Edits to a minibinder against isopentenyl-diphosphate Delta-isomerase

The target is isopentenyl-diphosphate Delta-isomerase: MDEMLILVDAEDNSVGSQTKTLVHQQGLLHRAFSIFIFNSQGRLLLQQRAYGKYHSAGLWTNTCCGHPRWGEATQAAAQRRLQEEMGFSTELLQVSSFTYRAEVPGDLIEHEFDHIYVGLFDGEPQEDPEEAHSWLWVDIRQLAQEIKNDPDKFTVWFRTIMNNIDAAEIERWGKLGLR

The starting binder is: QEEEEPIFRTTYFYEGDDGKLYELVESIYRNKNTGELKVVVKVYIHPDPPSGLLSKKEVEKNRKSLKEFAKELLKKQ

All structures and outcomes here are computed predictions, not experimental measurements.

The binder carrying G52Y is predicted to far outperform the starting design. Its loop glycine only grazes target Y51, whereas the new tyrosine packs against it, probably helping by covering an aromatic surface that glycine cannot. Next door, the backbone of binder S51 gains a hydrogen bond to target E130, while that of binder E72 loses one to target Q142. This candidate becomes the working design.

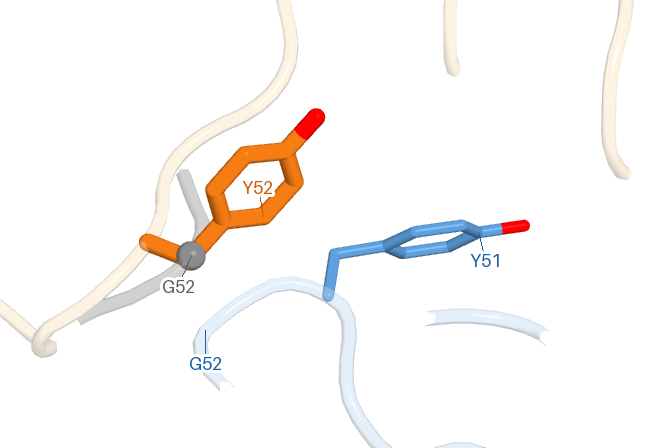
G52Y, with the old residue in gray, the new side chain in orange, and target Y51 and G52 in blue. The close-ups each come from a single predicted structure, whose polar contacts are dashed; only those that persist from model to model count as bonds in the text.

For F69I/A70R, the model gives impaired binding. On the binder's helix, F69 lies against target W60, E146, K153 and F154, but isoleucine only brushes W60. The arginine at 70 also gives up the alanine's contact with target L136, and binder E5 loses its salt bridge to target R43. Lost helix packing is a likely cause, though either edit could be responsible.

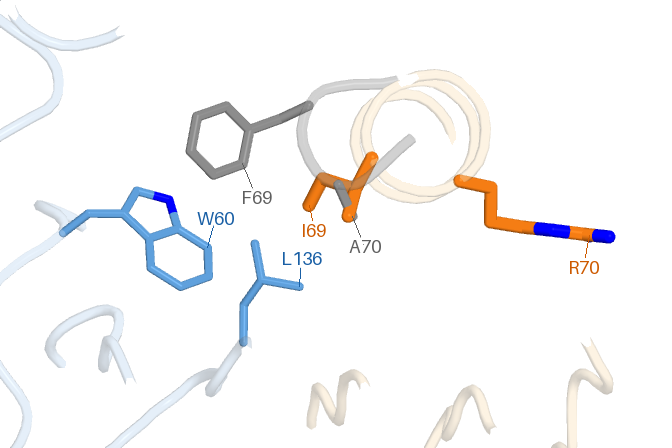
F69I/A70R near target W60 and L136, with the old binder laid onto the new pose.

As a variant of the working design, Q77N is expected to bind about equally well. The shorter terminal residue no longer rests on target R43, and binder L73 picks up target L143. The terminal contact appears dispensable, and the working design stays as it is.

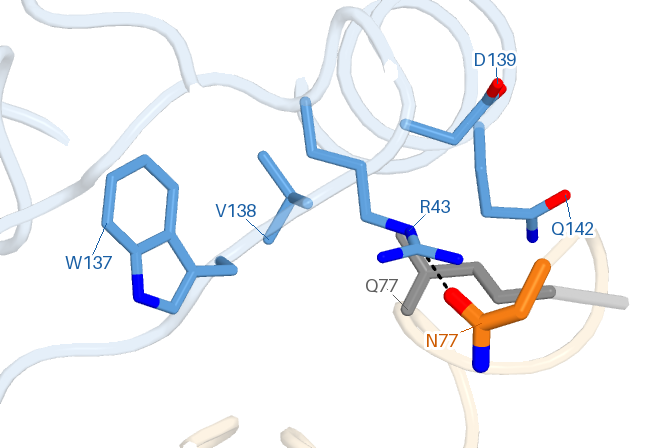
Q77N with target R43, W137, D139 and Q142.

The candidate carrying T10D/Y52F falls far below the working design in predicted binding, and cannot be placed on the target with confidence. In the binder's first strand, T10 normally hydrogen-bonds to target H133 and S134. Aspartate adds charge and suits a strand poorly, so I suspect it more than the loss of a hydroxyl at 52, but the pair does not separate the two.

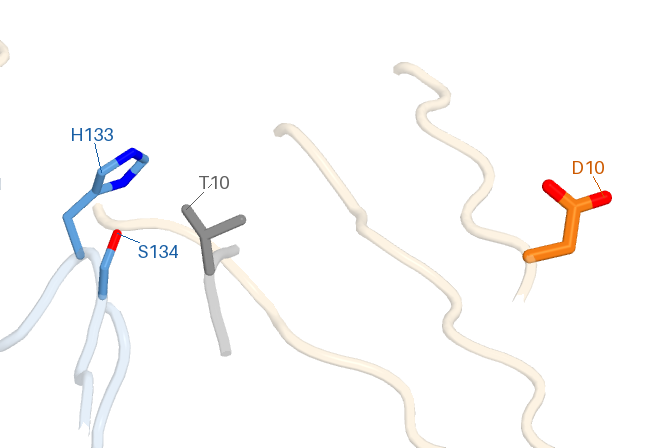
T10D beside target H133 and S134, with the variant laid onto the earlier design's pose.

The prediction for Y52K/K76S is weaker binding. Lysine at 52 still reaches target Y51, and serine near the binder's end trades a glancing contact with target Q142 for packing against D139. These contacts do not explain the decline, although a flexible lysine may be a poorer partner for Y51 than a ring is.

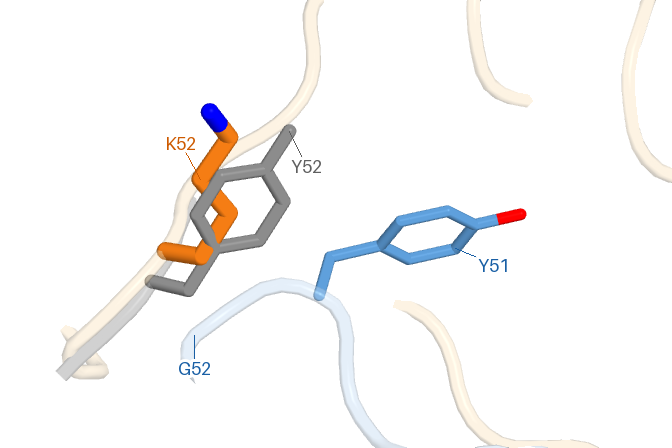
Y52K next to target Y51 and G52.

The F69A/Q77N variant is modelled as a much weaker binder than the working design. Alanine keeps none of the phenylalanine's contacts with target W60, E146, K153 and F154, while N77 leaves target R43 and just skims Q142. Since Q77N alone made little difference, the damage points to position 69, where a methyl group presumably cannot fill the space of the ring.

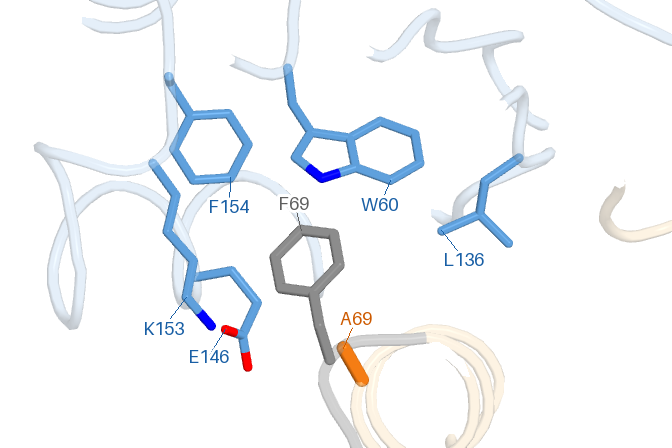
F69A among target W60, L136, E146, K153 and F154.

With T10N/Y12T, both in the first strand, the binder is predicted to underperform the working design. Asparagine keeps the hydrogen bonds to target H133 and S134, but its packing moves from S134 to H133, and T12 hardly reaches the histidine that Y12 lay against. The binder's helix also loses contact with target W60 and K153, though it adds one through F69 to target L136. Preserving the hydrogen bonds is apparently not enough.

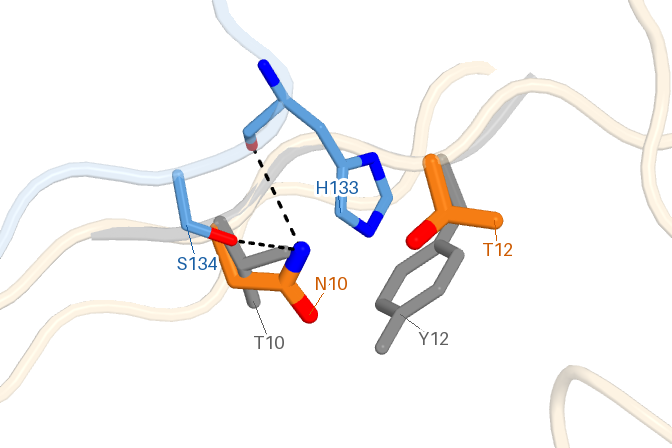
T10N/Y12T alongside target H133 and S134.

Computed binding for L73W/Q77E is essentially unaltered. On the helix, L73 touches target L136, V138, Q142 and E146, and tryptophan extends this to L143 and F154. Meanwhile E77 loses the contact with target R43, and binder E72 regains its backbone hydrogen bond to target Q142 but sits near the like charge of E146. Gains and costs may cancel, or the added packing may be worth little. Neither edit is kept.

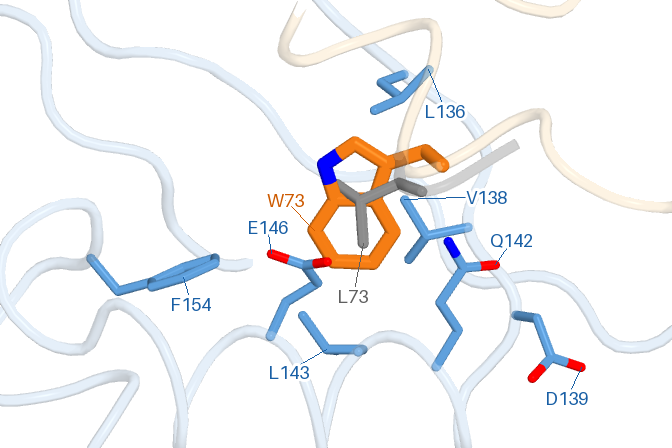
L73W with target L136, V138, Q142, L143, E146 and F154.

As a variant of the working design, E5A/I7V is a stronger predicted binder. In the N-terminal loop, E5 made a hydrogen bond to target Q41 and a salt bridge to R43, whereas alanine settles against target E124. Valine at 7 preserves the strand's backbone pairing with target W137. Elsewhere, binder Y29 loses its contacts with E124, and binder R30 is no longer close to the positive target R43. Relief of that repulsion may contribute, but neither edit can be credited alone. Both enter the working design.

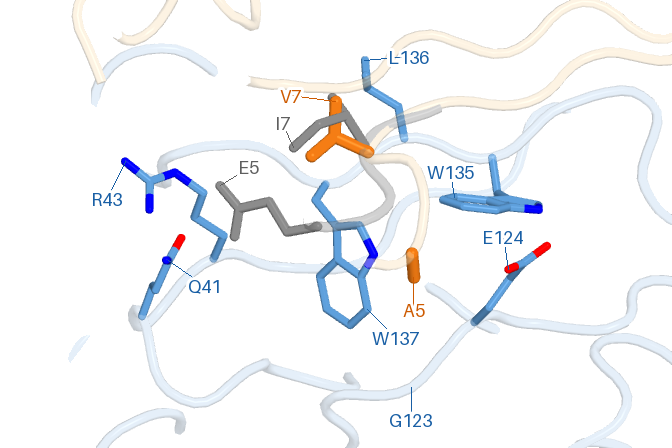
E5A/I7V with target Q41, R43, E124 and W137.

The binder carrying L74A/K75R is expected to roughly match this working design. At the end of the helix, alanine gives up the leucine's packing on target L136, and R75 loses a faint contact with target Q142. Binder P6 and F69 also let go of target W135 and F154, respectively. These losses seem tolerable, but the edits are not carried forward.

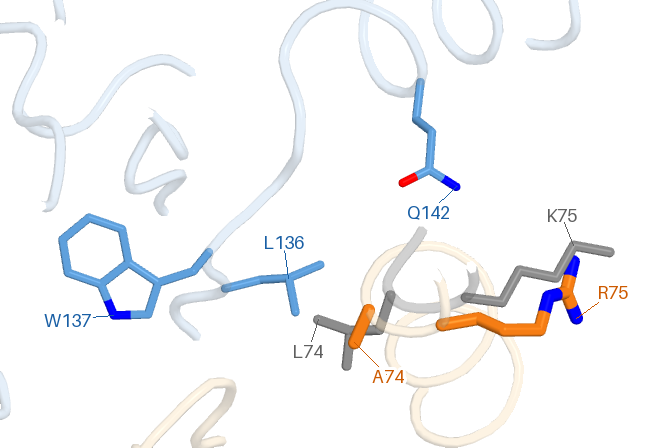
L74A/K75R near target L136, W137 and Q142.

For N62I/K75Q, the model reports little change in binding. Isoleucine on the helix packs against target Y51, which asparagine only grazed, and Q75 has no lasting partner. Binder P50 and Y52 add contacts with target E130 and A50, but T10 loses its hydrogen bond to the target H133 backbone, T11 leaves target P129, and R30 again approaches target R43. It looks like an even trade, and the working design stands.

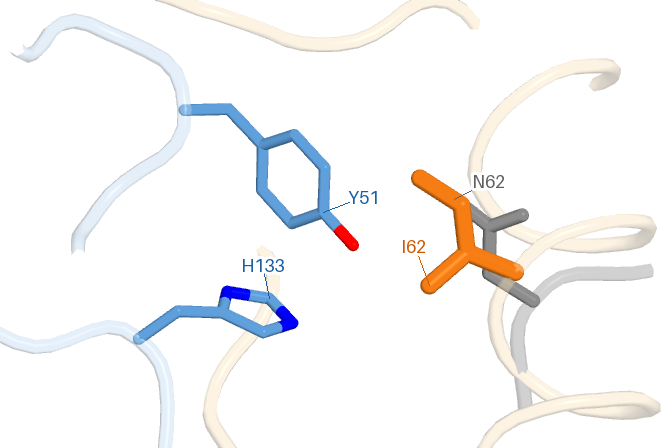
N62I beside target Y51 and H133.

The Y52H variant is predicted to be about as effective a binder as the working design. Histidine covers target Y51 and G52 just as the tyrosine now does, and binder L54 also comes against Y51. This suggests that a flat ring matters more here than tyrosine in particular. Tyrosine is retained.

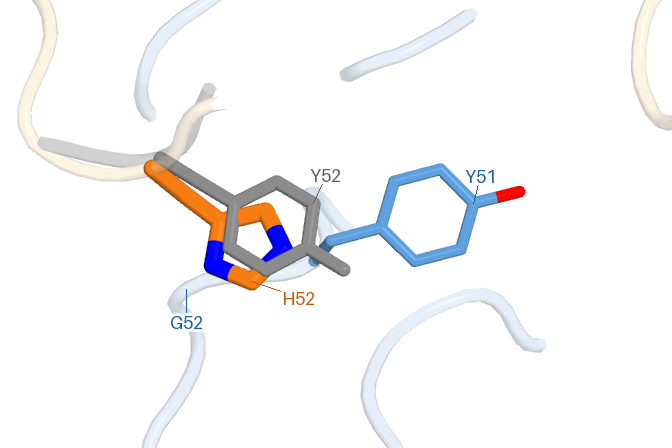
Y52H against target Y51 and G52.

With R9F/K76R, the binder is predicted to do far worse than the working design, and no reliable pose emerges. R9, in the first strand, forms salt bridges with target E124 and E127, hydrogen-bonds to the backbone of P125, and both packs and pairs backbones with W135. Phenylalanine offers neither charge nor side-chain hydrogen bonds. Because K76 only brushed target Q142, R9F is the likelier cause, though it is not tested alone.

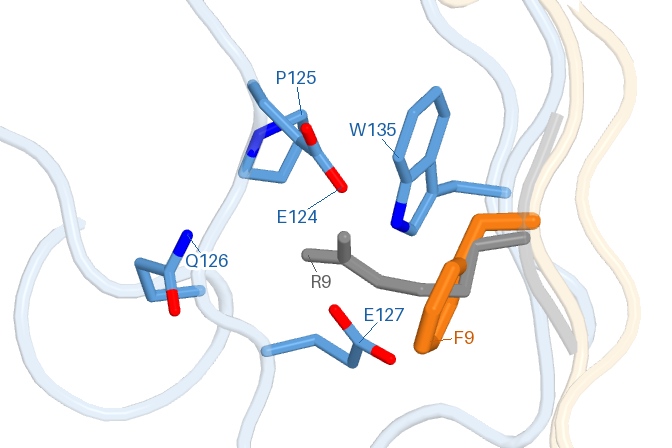
R9F with target E124, P125, E127 and W135.

The model's result for P6Y is severely impaired binding. The proline, just ahead of the first strand, nestles against target E124 and W135, but tyrosine finds no stable contact and the binder shifts on the target. Proline's compact shape and restricted backbone may help set up the strand pairing.

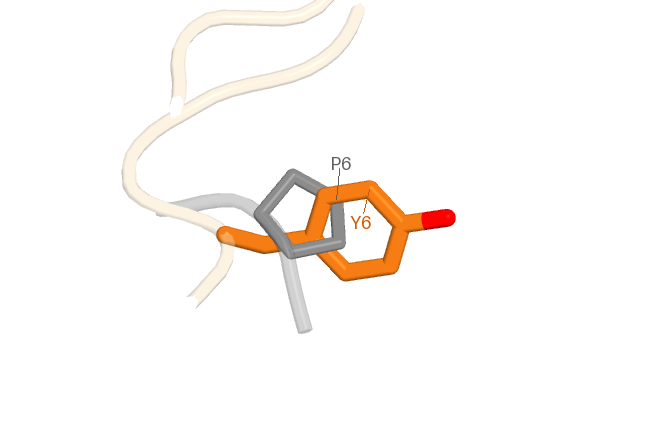
P6Y with the old binder laid onto the new pose and no target residue near enough to draw.

As a variant of the working design, L54M/L73M is expected to bind more strongly. L54 had no consistent partner, whereas methionine reaches from the loop to target Y51. M73 keeps the leucine's contacts and adds target L143. Binder N62 gains a hydrogen bond to Y51, while F69 loses target F154. The longer, unbranched side chain may adapt better at either site, and both edits are carried forward.

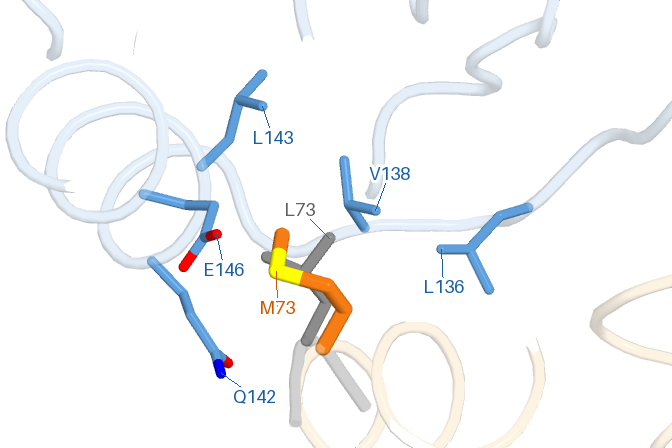
L73M among target L136, V138, Q142, L143 and E146.

The candidate carrying R9K/F69N underperforms the new working design in predicted binding. Lysine retains the contacts with target W135 and the salt bridge to E127, but loses E124 and the hydrogen bond to P125, probably because one amino group cannot span what a guanidinium does. N69 leaves target W60 and E146 and scarcely meets K153. Either loss could account for the result.

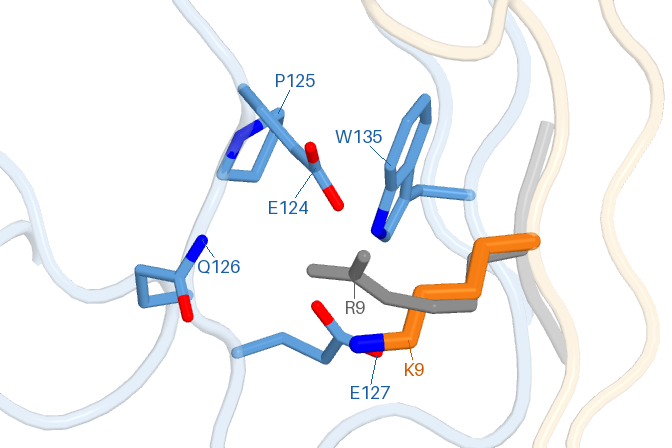
R9K with target E124, P125, E127 and W135.

Modelled binding for A5Y/E23Q is about unchanged. Tyrosine exchanges the alanine's packing on target E124 for a hydrogen bond to Q41, and position 23, in the second strand, remains only marginally in touch with target P129. Position 5 seems to accept very different sizes. Neither edit is adopted.

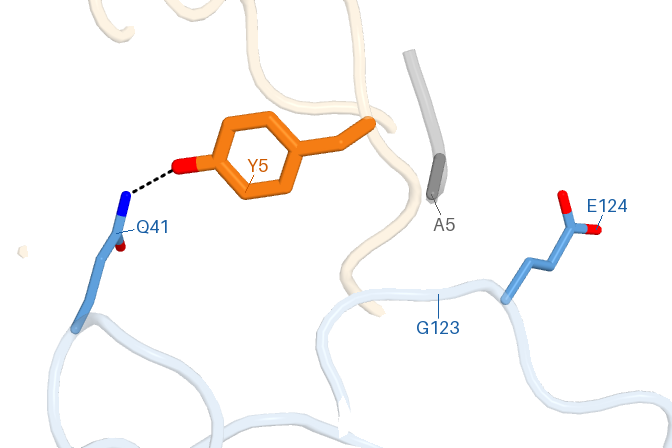
A5Y near target Q41, G123 and E124.

The best design overall carries E5A/I7V/G52Y/L54M/L73M, has a confidently modelled interface, and is predicted to bind far better than the start: QEEEAPVFRTTYFYEGDDGKLYELVESIYRNKNTGELKVVVKVYIHPDPPSYLMSKKEVEKNRKSLKEFAKEMLKKQ

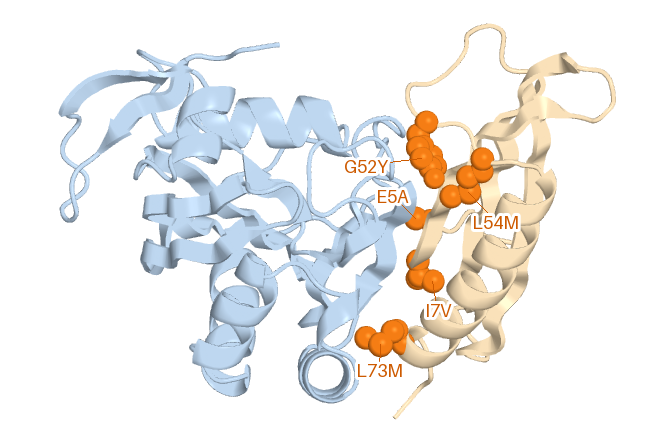
The final complex, with the target in pale blue, the binder in pale orange, and the side chains that differ from the start as orange spheres.

The predictions favor a binder whose first strand pairs with target H133 through W137, preceded by proline at 6. Along that strand they favor arginine at 9 to bridge target E124 and E127, threonine at 10 for H133 and S134, and tyrosine at 12 against H133, although the evidence for these three comes from paired edits. On the helix, they call for phenylalanine at 69 against target W60 and a sizeable hydrophobic residue at 73 over target L136 and V138. Target Y51 is best met by a ring at binder position 52, either tyrosine or histidine. Methionines at 54 and 73 are favored as a pair, as are alanine at 5 and valine at 7.

The predictions argue against shrinking binder F69 or putting tyrosine in place of P6 and, less directly, against replacing R9, T10 or Y12 or placing lysine at 52. The binder's tail is more forgiving, with edits at 74, 75 and 77 tolerated but bringing no predicted gain in binding.